# Shaping a nanobody against aminoglycoside 6-adenylyltransferase

A tyrosine stands among lysines, glutamates and arginines on a largely helical surface of aminoglycoside 6-adenylyltransferase from Ktedonobacter sp. SOSP1-52. This surface is the site for a nanobody binder. Every structure and every effect on binding described here is computed, not measured.

Target sequence: MSRQAQSFWYYLLDSVCKLRRGDQWGTRQLFHVTVVPPLIRLLRLEAGATSHWHGYPAPQGIERALSPKRLSQLNACLPASASLNGMADALKNAANLAYEVCSNLATQHSYAWPQELAERVKLTLAR

Starting nanobody: DVQLVESGGGLVQPGGSLRLSCAASESILGYYSSAWYRQGPGEQRELVAVIFSSGRTEYADSVKGRFTISRDNAKNMVYLLMSNLRPEDTAVYYCNRDGSDPWGQGTQVTVSS

Computed backbone of the complex, before any changes:
């Protein structure tokens, strides 16, 4: 959990910085390549669907591995549009989802995670 | 959902002090960060001060040494003590938990001679 959480929050922060510079396509690429894979691994860990997850994190079967609520939240991390606002909403939704998942994992399994970094990223995304 | 209500704003002369208060409807302040933001006329909302779930605090460079954020978890209150106020501190101040919706209406602080 700790490595996936550190990667998620670190790269999400980097994505926020790119977004604020108006780098629309750079943000989309960074988010998809670096932020989404650890998010999927965190979701699988929470759901108990972690067998053989050490390789490249394929989303195969994710629709069956997640609760309807978690699947809906993951789908909200897809940008609704190419615009800066669409990317901002996707980043915010990803941050909110991951914070809940990391908090649950920490409570259930006493896993450490970079909670202060996560709090900082969420506050930076807030208007 | 948790509701946040800001209060304590007003008109003050430069160099003056104000204490802003933020009341939360539920006992959750120790689990999440709390922060004060401000928005001046025609400006973007900016983060002014944060108190993390750990209790550690951070401030925007423009207010360091003049503002102090604190919380009282037993009373579900977050405070912003503002000292040595300047005209550029004029804004609507918002408290927020965890950067999440919804936002309150804010409290107006006006610093003018």
């Amino acid at each position: 959990m700790s490595r996936q959480a550190q990667s998620f929050w670190y790269y999400l922060l980097d994505s926020v910085c790119k977004l604020r510079r108006g780098d629309q396509w750079g943000t989309r690429q960074l988010f998809h390549v670096t932020v989404v894979p650890p998010l999927i691994r965190l979701l699988r860990l929470e759901a108990g669907a972690t067998s053989h997850w050490h390789g490249y994190p394929a989303p195969q079967g994710i629709e069956r591995a997640l609760s309807p609520k978690r699947l809906s939240q993951l789908n909200a991390c897809l940008p609704a549009s190419a615009s800066l606002n669409g990317m901002a909403d996707a980043l915010k939704n990803a941050a909110n989802l991951a914070y809940e998942v990391c908090s649950n994992l920490a409570t259930q399994h006493s896993y450490a995670w970079p909670q202060e970094l996560a709090e900082r990223v969420k506050l930076t995304l807030a208007r | 959902d948790v509701q946040l209500v800001e209060s304590g704003g007003g008109l003050v002369q430069p160099g003056g002090s104000l204490r802003l208060s933020c009341a939360a409807s539920e006992s959750i302040l120790g689990y999440y960060s709390s922060a004060w933001y401000r928005q001046g006329p025609g400006e973007q909302r900016e983060l002014v001060a944060v108190i993390f779930s750990s209790g550690r605090t951070e401030y925007a460079d423009s207010v360091k040494g003049r503002f102090t954020i604190s919380r009282d978890n037993a009373k579900n209150m977050v405070y912003l003590l503002m000292s040595n106020l300047r005209p550029e501190d004029t804004a609507v101040y918002y408290c927020n938990r965890d950067g999440s919706d919804p936002w309150g209406q804010g409290t107006q602080v006006t610093v003018s001679s």

Numbering is sequential along each chain and follows no antibody scheme. Each candidate is built from and compared with the reference, the best design so far, which is initially the starting nanobody.

## 1. F52->H, R56->Y, D98->E

With these replacements, predicted affinity falls sharply. In the reference, F52 in CDR2 lies against target E116, E119 and R120, while R56 pairs with target E116 and D98 in CDR3 with target K122. The candidate has no reliable modelled pose, so the loss cannot be traced to one change.

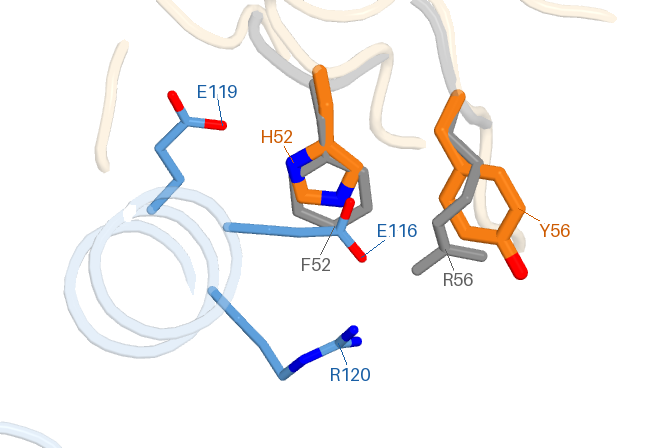
F52->H and R56->Y overlaid on the reference pose near target E116, E119 and R120, with old side chains gray, new ones orange and target residues blue. These views use one predicted model apiece and draw its polar contacts as dashes; only those that persist from model to model count as bonds in the text.

## 2. S33->F, S53->R, D98->F

This candidate is predicted to bind far worse. Binder S33 in CDR1 and S53 in CDR2 both meet target E119, and S53 also hydrogen-bonds to target Q115. Large side chains may crowd these spots, but no dependable pose emerges to confirm it.

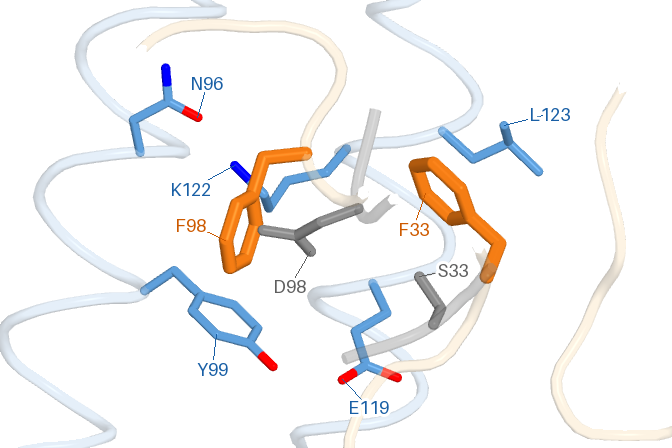
D98->F and S33->F with target N96, Y99, E119, K122 and L123.

## 3. S53->H, E58->W, D101->E

Predicted affinity decreases greatly, and the binder's placement is uncertain. The replacements remove the S53 hydroxyl, eliminate the E58 salt bridge to target R120, and lengthen the acid that pairs with target K92. Any of these could contribute.

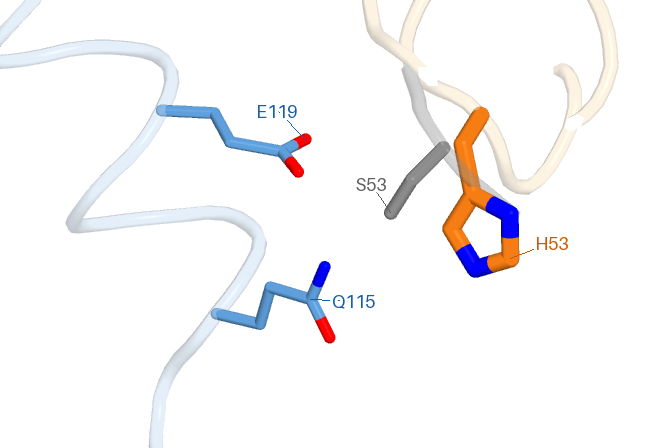
S53->H with target Q115 and E119.

## 4. S33->A

Predicted affinity increases, and this candidate becomes the reference. Alanine rests against target E119 as serine did, and binder A35 gains contact with target L123. The serine hydroxyl made no hydrogen bond to the target in the starting pose, so removing it may allow a snugger fit at little cost.

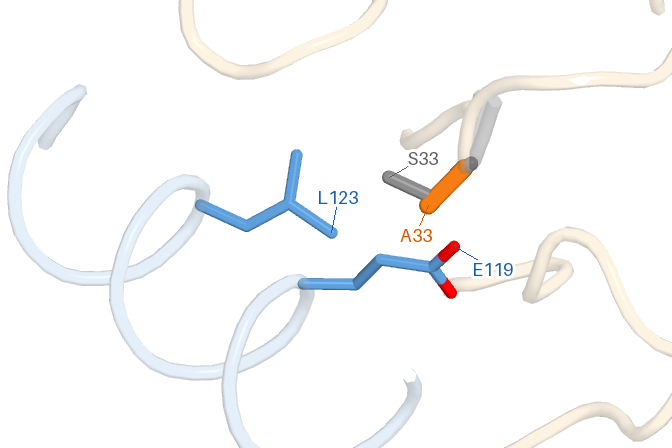
S33->A with target E119 and L123.

## 5. A35->G, F52->D, R56->K

The result is a steep fall in predicted affinity, with no trustworthy pose. Glycine removes the methyl group that touched target L123, and aspartate brings negative charge to a position beside target E116 and E119. Both are plausible liabilities, though neither is separated from the lysine replacement.

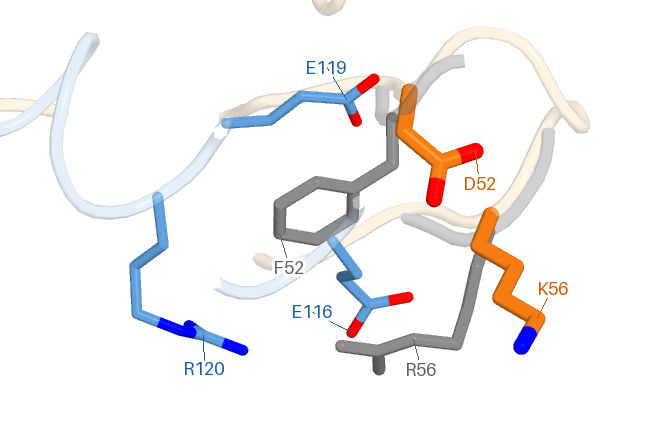
F52->D and R56->K overlaid on the reference pose near target E116, E119 and R120.

## 6. L29->F, A33->S, D98->F

The nanobody is predicted to bind worse, and it adopts a different pose. Binder F98 exchanges the salt bridge to target K122 for packing against Y99, E119, K122 and L123. Binder S33 hydrogen-bonds to target Y99 and E119, while position 29 makes no lasting contact before or after. These new contacts do not explain the decline.

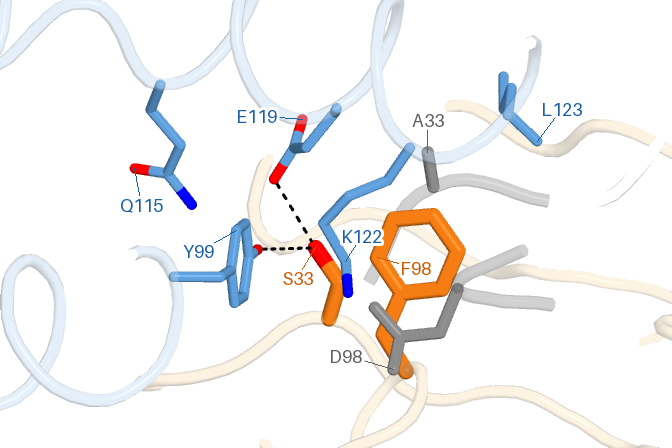
D98->F and A33->S with target Y99, Q115, E119, K122 and L123.

## 7. Y32->I, F52->Y, R56->Y

Predicted affinity falls a long way. The candidate gives up the CDR1 ring that lies on target Y99, adds a hydroxyl to F52, and loses the charge that paired with target E116. Without a credible pose, their effects cannot be distinguished.

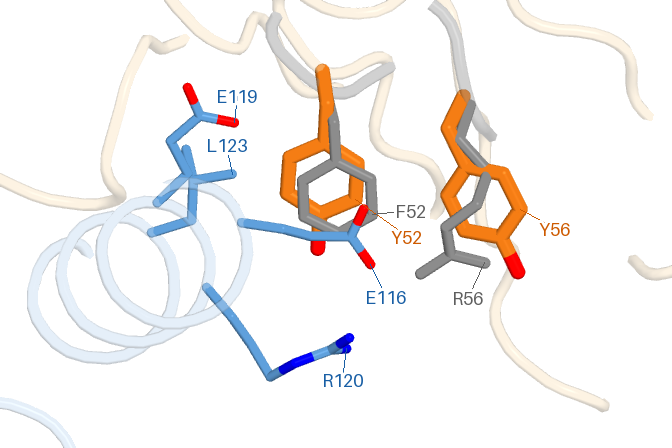
F52->Y and R56->Y overlaid on the reference pose near target E116, E119, R120 and L123.

## 8. S53->T

One added methyl group makes predicted affinity decrease. Threonine keeps a side-chain hydrogen bond to target E119 but loses both the bond to target Q115 and the backbone bond to E119. Its branching probably disturbs the geometry that serine allows.

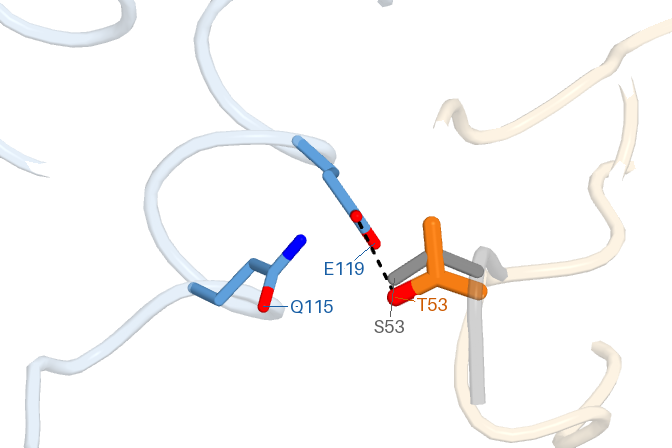
S53->T with target Q115 and E119.

## 9. F52->Y, S53->N, R56->K

Although chemically conservative, this set is predicted to bind much worse and yields no convincing pose. All three positions belong to CDR2, which faces the target stretch from Q115 to R120. That fit may tolerate little change in shape.

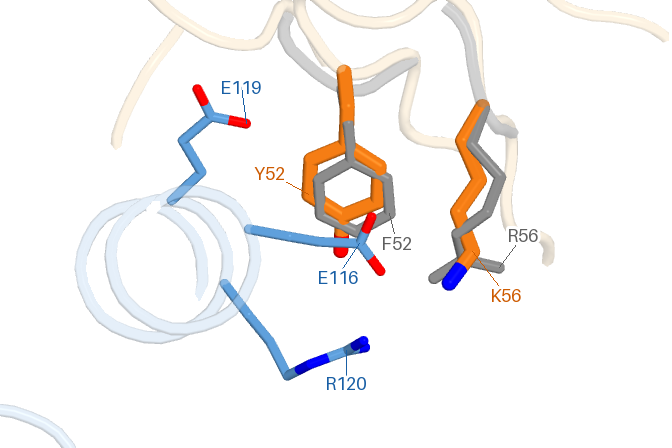
F52->Y and R56->K overlaid on the reference pose near target E116, E119 and R120.

## 10. Y31->R, Y32->L, D98->L

Predicted affinity rises, making this the new reference. Binder Y31 only grazed the target, whereas R31 hydrogen-bonds to target T107 and, through the backbone, Q115. Binder L32 still lies on target Y99. Binder L98 trades the salt bridge for packing on target E119 and K122, whose methylene groups can accommodate a nonpolar neighbour.

The pose also shifts. Binder D1 pairs with target K69, and A33 gains backbone hydrogen bonds to target Y99 and E119, while A35 and Y37 lose their contacts with target L123. The gain belongs to the three replacements together.

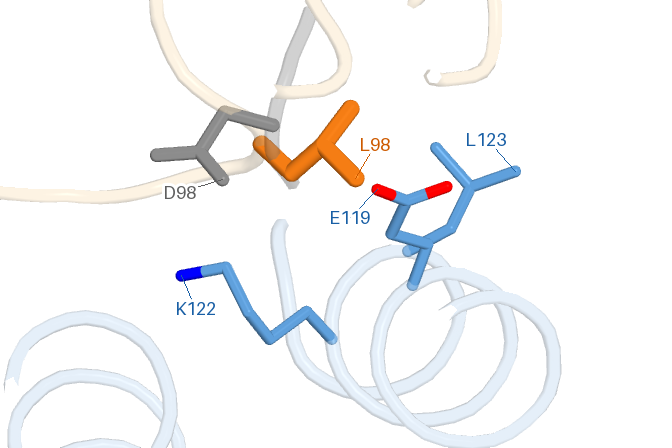
D98->L with target E119, K122 and L123.

## 11. S53->R

This single replacement is predicted to bind far worse. Arginine merely brushes target Q115, both hydrogen bonds to target E119 disappear, and binder F52 loses contact with target R120. A positive charge might seem suited to glutamate, but the long side chain apparently cannot fit where serine does.

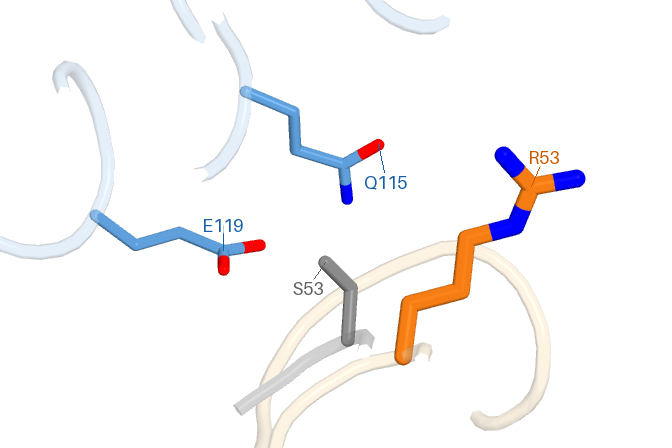
S53->R with target Q115 and E119.

## 12. F52->P, S54->A, S100->R

Predicted affinity decreases sharply, leaving no reliable pose. Proline removes the ring that covers target E119, R120 and L123, and arginine puts positive charge where binder S100 hydrogen-bonded to target K122. Either could be costly, while binder S54 had only a marginal contact with target E116.

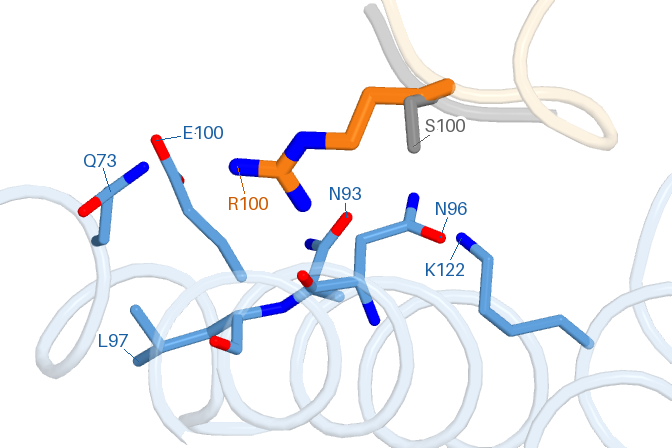
S100->R overlaid on the reference pose near target Q73, N93, N96, L97, E100 and K122.

## 13. G99->N

Predicted affinity falls. Binder G99 in CDR3 makes a backbone hydrogen bond to target N96, whereas N99 lies against target A126 instead. Binder L98 gains a backbone bond to target K122, but in this setting that seems not to compensate for losing N96.

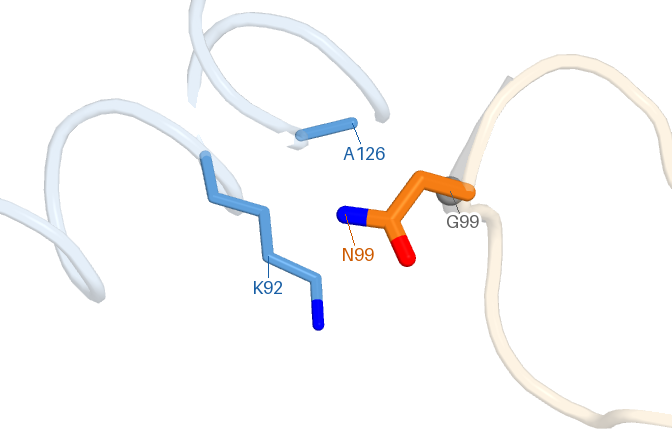
G99->N with target K92 and A126.

## 14. S53->T, G99->N, S100->E

This combination is predicted to bind worse. Binder N99 keeps the backbone bond to target N96, E100 forms a salt bridge with target K122, and T53 retains both bonds to target E119. However, binder A33 loses its backbone bond to E119, and F52 leaves target R120. Threonine's poor showing alone makes it a suspect, but the contacts do not settle the cause.

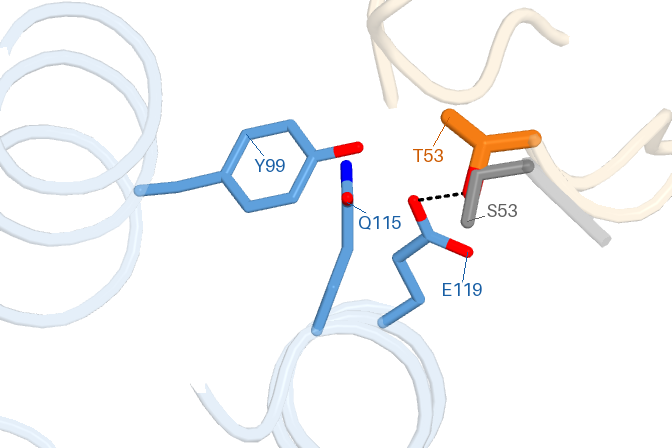
S53->T with target Y99, Q115 and E119.

## 15. S100->L

Here predicted affinity decreases. Leucine packs against target N96 and Y99 but cannot replace serine's hydrogen bond to target K122, and binder D1 loses its salt bridge to target K69. Despite contacts gained elsewhere, the result suggests that this position prefers a polar partner for the lysine.

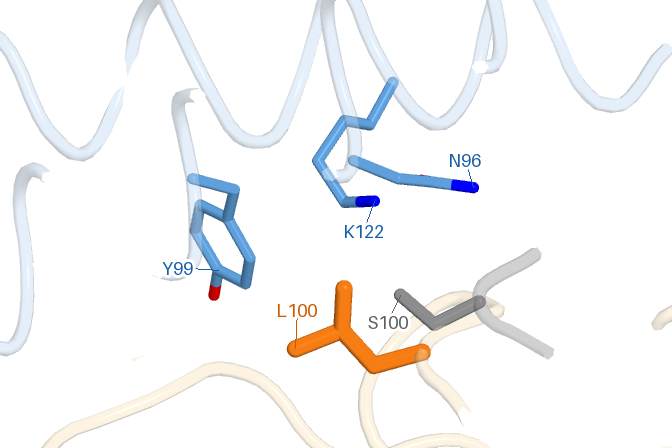
S100->L with target N96, Y99 and K122.

## 16. L32->Y, G99->N, S100->E

Predicted affinity increases, and the candidate becomes the reference. Binder Y32 returns an aromatic ring to target Y99. Binder N99 bonds to target N96 through both backbone and side chain, and packs against K92 and K122. Binder E100 rests on target N96 and turns the hydrogen bond with K122 into a salt bridge. Binder R31 gains bonds to target Y99, S103 and N104, although A33 loses its backbone bonds.

Candidate 14 has the same two CDR3 replacements, accompanied by L32 and T53. Their value therefore appears to depend on the other loops.

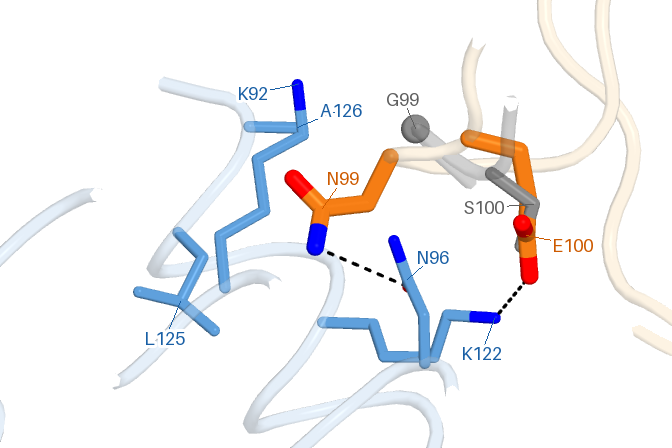
G99->N and S100->E with target K92, N96, K122, L125 and A126.

## 17. R31->T, L98->I, E100->D

Predicted affinity falls steeply. Binder T31 keeps only the backbone bond to target Q115, losing those to Y99, S103 and N104. Binder D100 still touches target N96 but no longer pairs with K122, while I98 preserves leucine's contacts. Insufficient reach at positions 31 and 100 is a likely explanation, though neither is tested alone.

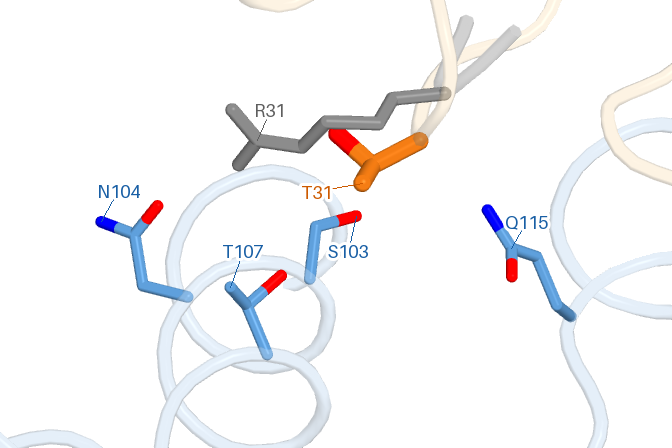
R31->T with target S103, N104, T107 and Q115.

## What this target wants from a binder

Candidate 16 is the best design overall. It carries Y31->R, S33->A, D98->L, G99->N and S100->E, has a confidently modelled interface, and is predicted to bind far better than the starting nanobody.

Final nanobody: DVQLVESGGGLVQPGGSLRLSCAASESILGRYASAWYRQGPGEQRELVAVIFSSGRTEYADSVKGRFTISRDNAKNMVYLLMSNLRPEDTAVYYCNRLNEDPWGQGTQVTVSS

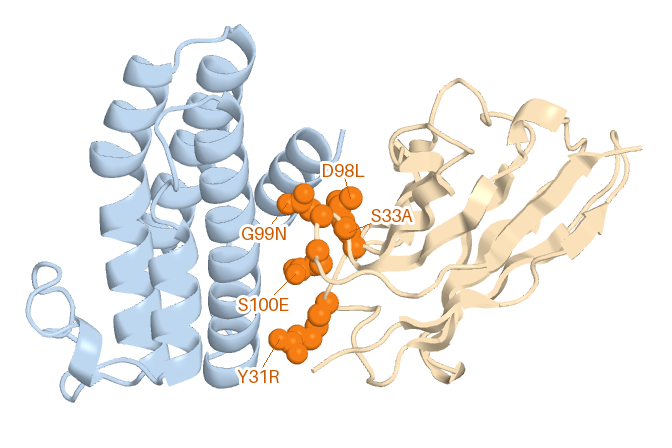
The final complex, with the target pale blue, the binder pale orange and side chains that differ from the start as orange spheres.

In CDR1, the predictions favor a long hydrogen-bond donor at 31 to reach target S103 and N104, tyrosine at 32 against target Y99, and a small alanine at 33 beside target E119.

In CDR2, they favor serine at 53, bonded to target Q115 and E119, where even threonine fares worse. They also support keeping F52 over target E119 and L123, although it is only ever replaced alongside other residues. Binder E58 supplies a counter-charge for target R120 and R127.

In CDR3, the favored arrangement surrounds target K122, with leucine at 98 packing along it and glutamate at 100 meeting its charge. Binder N99 bonds to target N96, a benefit seen only in combination, and D101 pairs with target K92.

The predictions argue against bulk at binder position 53, leucine at 100, shortening the side chains at 31 and 100 together, and changing several CDR2 residues at once.